The target is a cold-shock protein from Nocardia.

Target sequence: MPATAGEWRHGTVAWFNTEKGFGYLEPDDRTSPVFVDFRAIDTRGYKTLRPGQAVVFTTTITDRGPEAATVRPYPRPGTSGR

Starting antibody Fv, numbered sequentially along each chain: VH: QVQLQESGPGLVKPSETLSLTCTVSGFSDDFYYDHWVRQAPGKGLEWLGVIYVGGVTRYNTPFTSRLTISVDTSKNQFSLKLSSVTAADTAVYYCARGDLVTDYHWGQGTLVTVSS VL: EIVLTQSPDFQSVTPKEKVTITCRASQSVSTLLHWYQQKPDQSPKLLIKHASTLESGIPSRFSGSGSGTDFTLTINSLEAEDAATYYCQQSYRYPWTFGQGTKLEIK

Computed backbone of the complex, before any changes:
């Protein structure tokens, strides 16, 4: 079953453009990349992500496709998602 | 105007490696996804795989042991190698590049025939 | 793997008529379903993205609808240049897959 809006999902950051403030997440469940705008990043301080960083996120469906509603860095044992 | 051009041998012997290169011009974005798609004669389109930022690849399941997609950013090129080919691998091969999942620029395609 | 089944496989159509092509997914693909047009000896050309969004430069006679598993491409008032093979494609889950194609020709 595909994830529904509001459900927290695991993934990694595929890439993120810090200058333009957007990127894509690669979900662990092998669904296709999810767009992330910097405003969805739920961290203290600067709202940025790094390629390979482990995250948890919620998804909403927009007319441009799946987009992250909230993204949080999620350090896992043995991951190097910096 | 963005242009993609496939190049490589049009004839490959069975059991050998099919090798193609896609050369991209006119593309200015720093982030993109590079795909290979093929179409056997008289058949439909088949997605082979993708490579994107940092060299991350995803391959269609039947090809995971035989397919390598790679990128040479200095030449603005990306490549396909498909090992251990058979007649079933005869197809027109297309390269495509886009900055979003569905926003592709496509090459014109190149026919590769696998025959002894 | 998500299988996309198009209907019909082939259709012969009179100009100015309405054409409907369907695509059924073996499991939900949400709205991540796209439509391509391919003419002989040409690469595929994107028509509709995300089920219903018309790609820039595509004539307004093309439209798309659906979500989940059932999708439709509609050509209102068919023109001779629309003779081609049409494919649906899902980008919801790897591996990305295409439908088997629908060939349209003009009577």
């Amino acid at each position: 079953m595909p994830a529904t809006a509001g459900e927290w999902r695991h993934g990694t950051v595929a890439w993120f453009n810090t200058e333009k403030g957007f990127g894509y997440l690669e979900p662990d469940d092998r669904t296709s990349p999810v767009f992330v705008d910097f405003r969805a990043i739920d961290t203290r301080g600067y709202k940025t992500l790094r390629p390979g960083q482990a995250v948890v996120f919620t998804t909403t469906i927009t007319d441009r496709g799946p987009e992250a509603a909230t993204v949080r860095p999620y350090p896992r044992p043995g991951t190097s998602g910096r | 105007q963005v242009q993609l051009q496939e190049s490589g041998p049009g004839l490959v012997k069975p059991s050998e490696t099919l090798s193609l290169t896609c050369t991209v011009s006119g593309f200015s974005d720093d982030f993109y996804y590079d795909h290979w798609v093929r179409q056997a004669p008289g058949k439909g389109l088949e997605w082979l795989g993708v490579i994107y930022v940092g060299g991350v690849t995803r391959y269609n399941t039947p090809f995971t042991s035989r397919l390598t997609i790679s990128v040479d950013t200095s030449k603005n090129q990306f490549s396909l190698k498909l090992s251990s080919v058979t007649a079933a691998d005869t197809a027109v091969y297309y390269c495509a590049r886009g900055d979003l999942v569905t926003d592709y620029h496509w090459g014109q395609g190149t026919l590769v025939t696998v025959s002894s | 793997e998500i299988v996309l089944t198009q209907s019909p496989d082939f259709q012969s159509v009179t100009p100015k008529e309405k054409v409907t092509i369907t695509c059924r997914a073996s499991q939900s693909v949400s709205t991540l379903l796209h439509w391509y047009q391919q003419k002989p000896d040409q690469s595929p050309k994107l028509l509709i993205k995300h089920a219903s969004t018309l790609e820039s430069g595509i004539p307004s006679r093309f439209s798309g609808s659906g979500s989940g598993t059932d999708f439709t491409l509609t050509i209102n008032s068919l023109e001779a240049e629309d003779a081609a093979t049409y494919y649906c494609q899902q980008s919801y889950r790897y591996p990305w897959t295409f439908g088997q194609g629908t060939k349209l020709e003009i009577k």

All structures and effects here are computed rather than measured, with each outcome drawn from a comparison of predicted interfaces.

What happens when VH F31I, VH R58S and VL L32I are made together? The variant ranks worse than the starting design, which remains the template. In that design, VH F31 rests on target W15, VH R58 forms a salt bridge with target E26, and VL L32 lies against target P66. Serine cannot supply the bridge's positive charge, a plausible cost, but the variant's placement is too uncertain to show what goes missing.

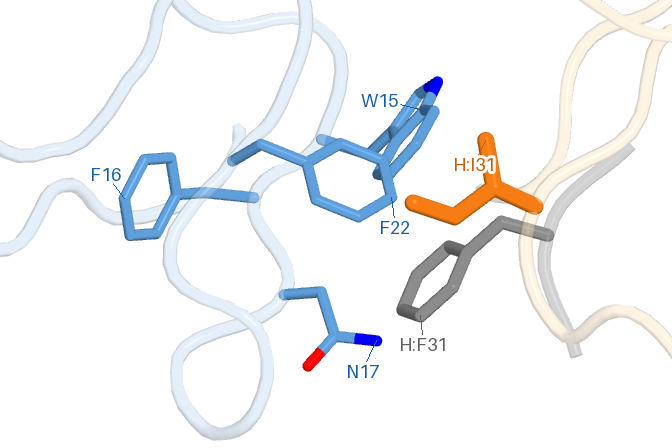
VH F31I overlaid on the template's pose near target W15 and F22, with the old side chain gray, the new one orange and target residues blue. These views use one predicted model apiece and draw its polar contacts as dashes; some don't hold up in repeat predictions, and the text doesn't count them.

How do VL S30W and VL R93N fare as a pair? They are predicted to diminish binding. In the template, VL S30 only grazes target I61, while VL R93 hydrogen-bonds to the backbone of target D29 and leans on target T31. Tryptophan adds bulk and asparagine shortens the reach, but with no reliable pose, neither can be singled out.

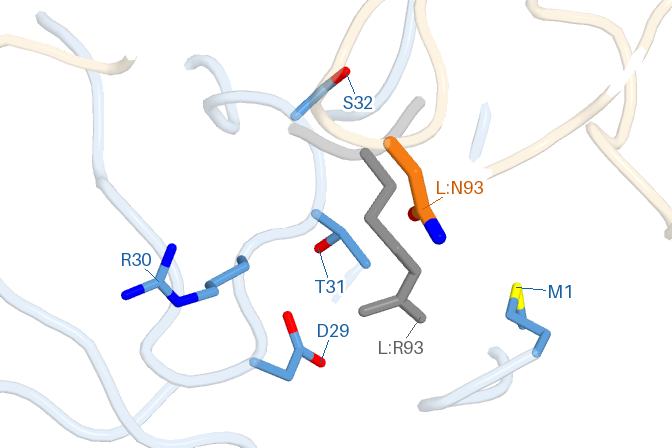
VL R93N beside target D29, R30, T31 and S32.

What does VH D99I do in CDR-H3? It is predicted to boost binding, and this variant becomes the template. The aspartate skims target Y24, and the isoleucine only skims target W15 and Y24, so direct contact explains little. The benefit may come from a shift in pose: VH D29 gains a salt bridge to target K20, and VH Y33 a hydrogen bond to target E26, although VL W96 loses its bond to target S32.

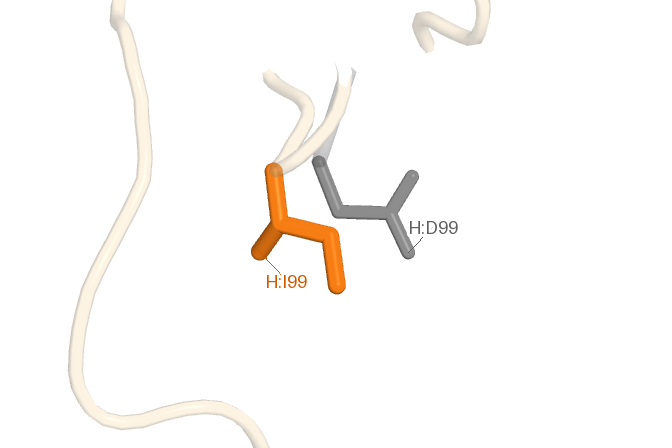
VH D99I, with no target residue near enough to draw.

And VH F31I by itself? Predicted affinity falls. This CDR-H1 side chain leaves target W15 for target F22, Y24 and F35 as the binder moves. The salt bridge to target K20 passes from VH D29 to VH D30, and VH Y33 loses its bond to target E26. On this template, the new hydrophobic contacts apparently do not repay what is given up.

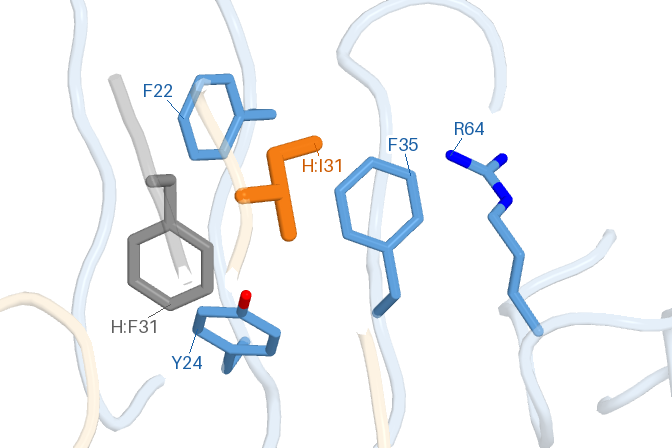
VH F31I near target F22, Y24 and F35, with the old binder overlaid on the new pose.

What comes of VL Y94Q in CDR-L3? The variant is predicted to bind worse. The tyrosine hydrogen-bonds to target E26 and lies against target E26 and R30. Glutamine keeps only the bond between its backbone and that of target R30, and the pose shifts. This suggests that the ring and its hydroxyl give support that a flexible amide does not.

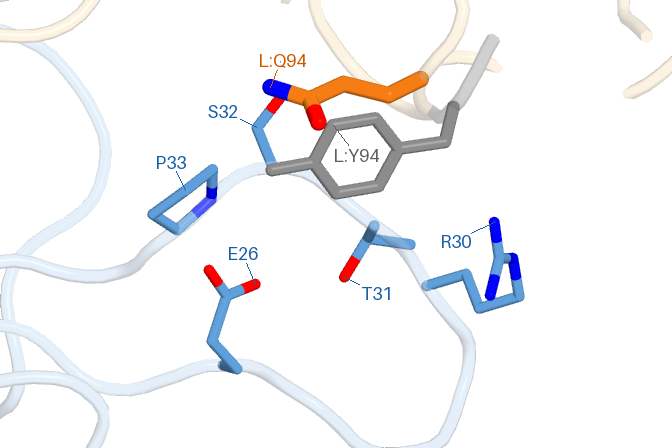
VL Y94Q near target E26, R30 and P33.

What if VH F31I is combined with VH Y33S and the reversal VH I99D? This variant ranks far better and takes over as the template. In a shifted pose, VH I31 keeps the phenylalanine's contact with target W15 and adds target F22, G23 and F35. VH D30 replaces VH D29 as the partner of target K20. VH S33 gives up the tyrosine's contacts with target E26 and P33, and neither it nor VH D99 touches the target consistently.

Since VH F31I alone ranks worse, context matters. Perhaps the small serine leaves room for the isoleucine to settle among the target's aromatic rings, but the three edits share the credit.

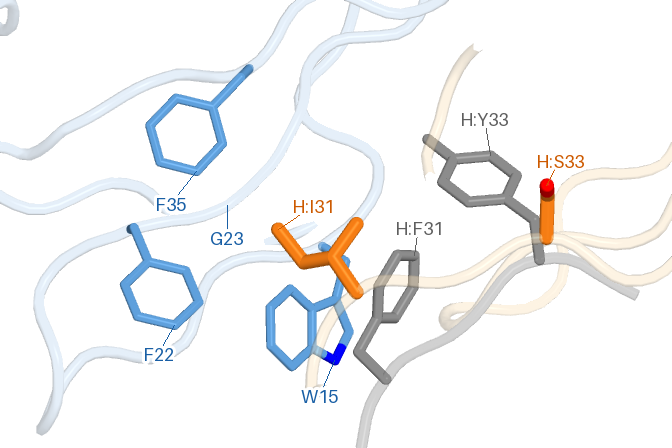
VH F31I and Y33S with target W15, F22, G23 and F35, the old binder overlaid on the new pose.

How does the design respond to VH I31H? Predicted affinity falls sharply. Of the isoleucine's partners, histidine retains only target F22, and VH V101 also loses touch with target P66. A flat, polar ring seems a poor substitute for a branched hydrocarbon in this hydrophobic patch.

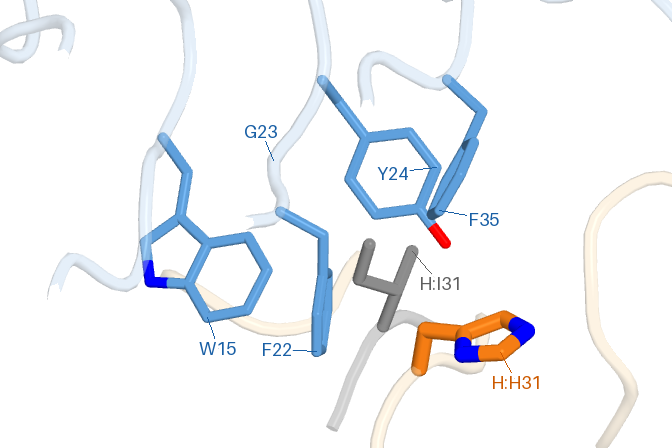
VH I31H among target W15, F22, Y24 and F35.

What about VH V53F in CDR-H2? It ranks far worse. Both residues sit against target W15 and hydrogen-bond through their backbone to target Y24, while elsewhere VH D30 stops packing against target K20. The larger ring may crowd its surroundings, though the contacts hardly explain so large a drop.

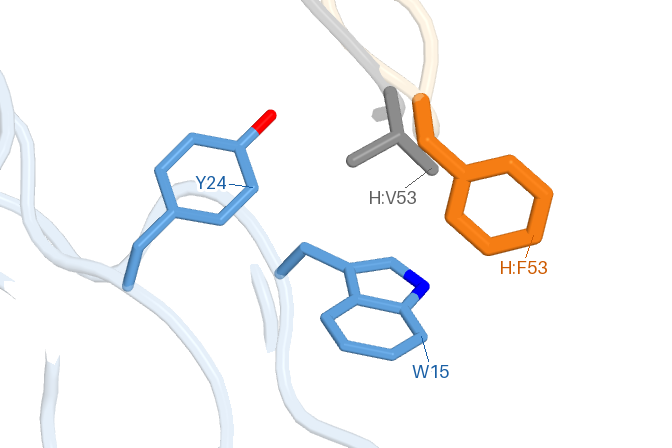
VH V53F next to target W15 and Y24.

Does VH S28T make a difference? Predicted binding is essentially unchanged, and the template stays. Neither serine nor threonine makes lasting contact with the target from this CDR-H1 position, so the extra methyl group probably has little to act on.

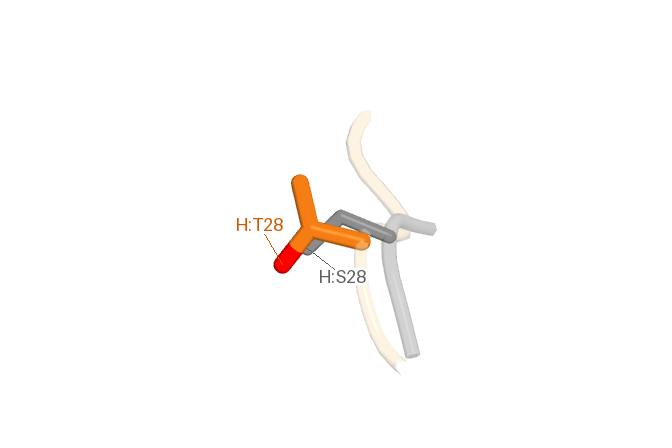
VH S28T, with no target residue in drawing range.

Where do VH V101Q and VL Y94D take the design? Together they are predicted to diminish binding greatly. In the template, VH V101 meets target P66 and VL Y94 lies along target R30. The variant has no dependable pose, so its contacts are unknown. Trading packing surfaces for an amide and a carboxylate may be the cost, even with a positive target arginine nearby.

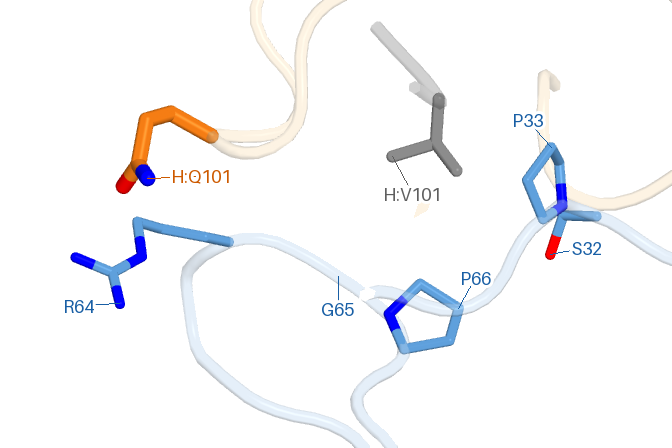
VH V101Q overlaid on the template's pose near target P33, G65 and P66.

What happens when VH S28T is paired with VH D103I? The variant is predicted to bind better, and both edits enter the template. Neither position holds a steady target contact before or after, though VL Y94 now also touches target S32. Because VH S28T alone is neutral, VH D103I is the likelier cause. Replacing a charge in CDR-H3 with a hydrophobic group may alter how the loop sits, but the contacts leave the reason open.

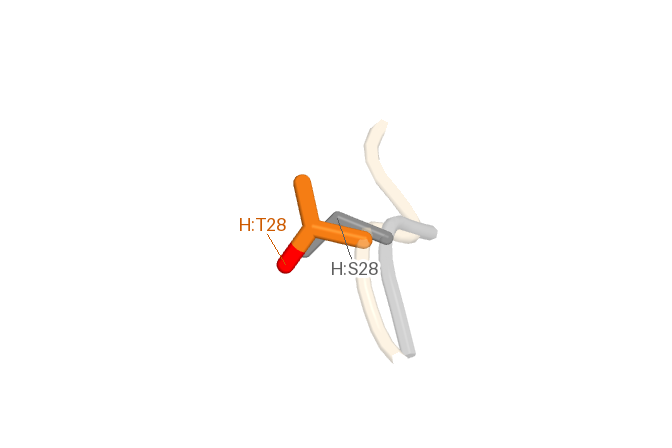
VH S28T in the paired variant, with no target residue close enough to show.

How do VL H50Y and VL Y92I compare with this template? They rank about level with it and are not kept. VL H50 in CDR-L2 only brushes the target's D63 to G65 loop, whereas tyrosine lies against target R64 and G65 and bonds to the R64 backbone. VL I92 loses the contact with target T31 but preserves the backbone bond to target S32. The gain and loss may cancel, or both may be small.

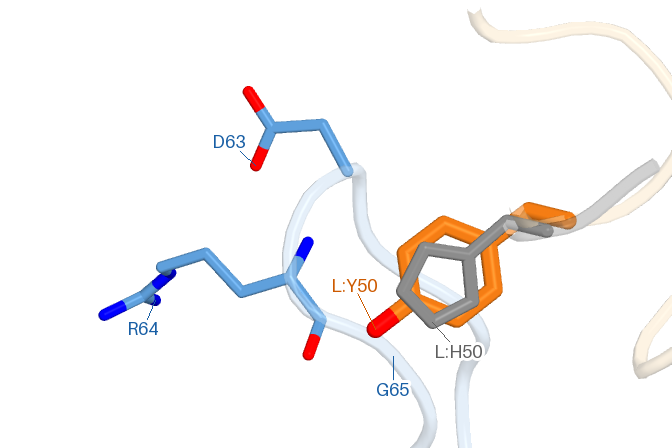
VL H50Y beside target D63, R64 and G65.

What is the effect of VL R93Y with VL W96Y? Predicted affinity holds roughly steady, leaving the template as it is. VL R93's hydrogen bond to the target D29 backbone gives way to packing against target T31, and VL W96's bond to target S32 becomes a packing contact too. This target loop seems to accept either kind of interaction from these side chains.

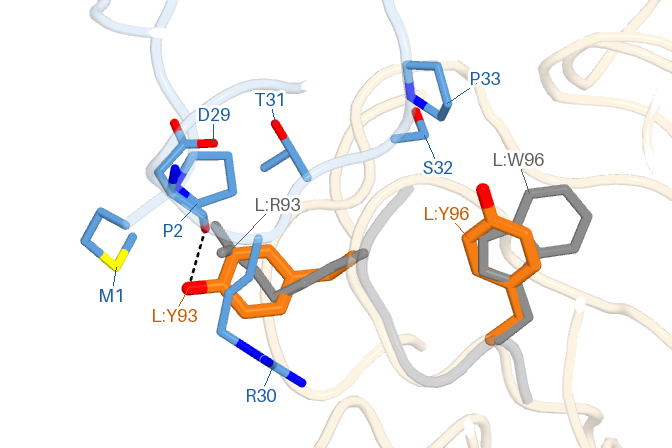
VL R93Y and W96Y along target D29 to P33.

Suppose VH I31L, VL S30G and VL R93I arrive together: what changes? The ranking hardly moves, and none is carried forward. Leucine covers target W15, F22 and F35 as isoleucine does, exchanging target G23 for Y24, which fits their similar size and chemistry. VL G30 drops a faint contact with target I61, and VL I93 rests on target T31 instead of bonding to target D29.

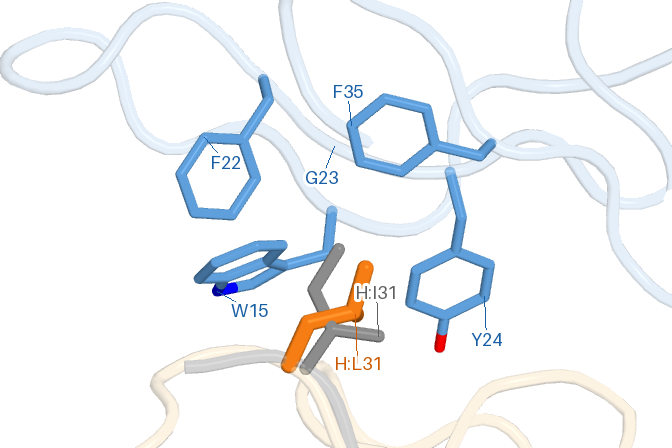
VH I31L among target W15, F22, G23, Y24 and F35.

How does the trio of VH L100I, VH V101F and VL T31K perform? It is predicted to bind far worse. VH I100 keeps the leucine's partners, target Y24, P33 and F35, while VH F101 spreads beyond target P66 to P33 and G65. VL K31 loses the threonine's light touch on target I61. These contacts do not explain the drop. Altered branching, extra bulk or the added charge could each contribute.

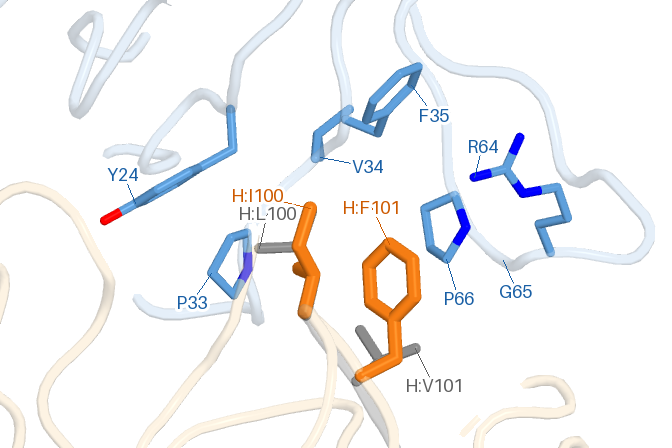
VH V101F and L100I near target Y24, P33, F35, G65 and P66.

What does VL H50N change? The variant ranks about the same and is not adopted. Asparagine replaces the histidine's glancing contacts with a hydrogen bond to the backbone of target D63. As in the tyrosine variant, an added bond to this loop brings no clear benefit, possibly because water serves that backbone about as well.

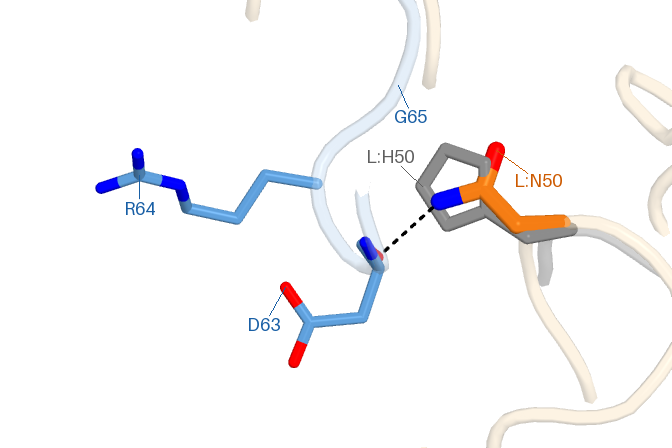
VL H50N facing target D63, R64 and G65.

The best design overall carries VH S28T, F31I, Y33S and D103I, with VH D99 restored and VL unchanged. It ranks far better than the start, and its interface is predicted with confidence.

Final sequence: VH: QVQLQESGPGLVKPSETLSLTCTVSGFTDDIYSDHWVRQAPGKGLEWLGVIYVGGVTRYNTPFTSRLTISVDTSKNQFSLKLSSVTAADTAVYYCARGDLVTIYHWGQGTLVTVSS VL: EIVLTQSPDFQSVTPKEKVTITCRASQSVSTLLHWYQQKPDQSPKLLIKHASTLESGIPSRFSGSGSGTDFTLTINSLEAEDAATYYCQQSYRYPWTFGQGTKLEIK

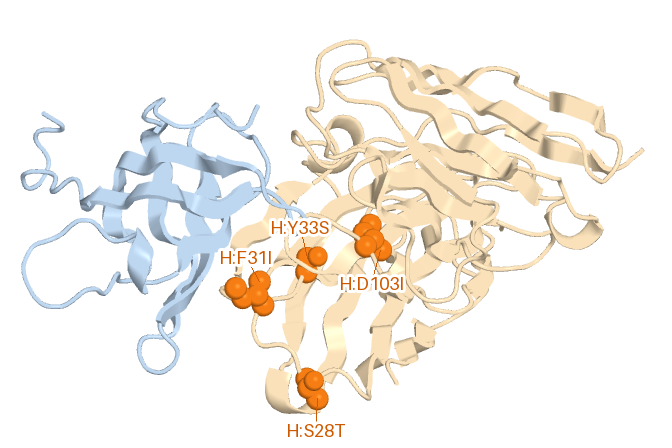
The final complex, with the target pale blue, the binder pale orange and side chains that differ from the start as orange spheres.

The predictions favor a binder that covers the target's aromatic strands with medium-sized aliphatic side chains. At VH 31, isoleucine suits target W15, F22 and F35 when accompanied by VH S33 and D99, and leucine appears tolerated. Small hydrophobic VH V53 also meets target W15, VH Y52 and L100 cover target Y24 and P33, and VH V101 and VL L32 rest on target P66.

Around that patch, the favored design pairs acidic VH D30 with target K20 and basic VH R58 with target E26. CDR-L3 holds the target's D29 to S32 loop largely through backbone hydrogen bonds, with tyrosine preferred at VL 94. VL 50, 92, 93 and 96 look more permissive.

The predictions argue against histidine at VH 31, a bulky ring at VH 53 and glutamine at VL 94. Less certainly, since other edits accompany them, they also disfavor aspartate at VL 94 and a polar or bulky replacement for VH V101.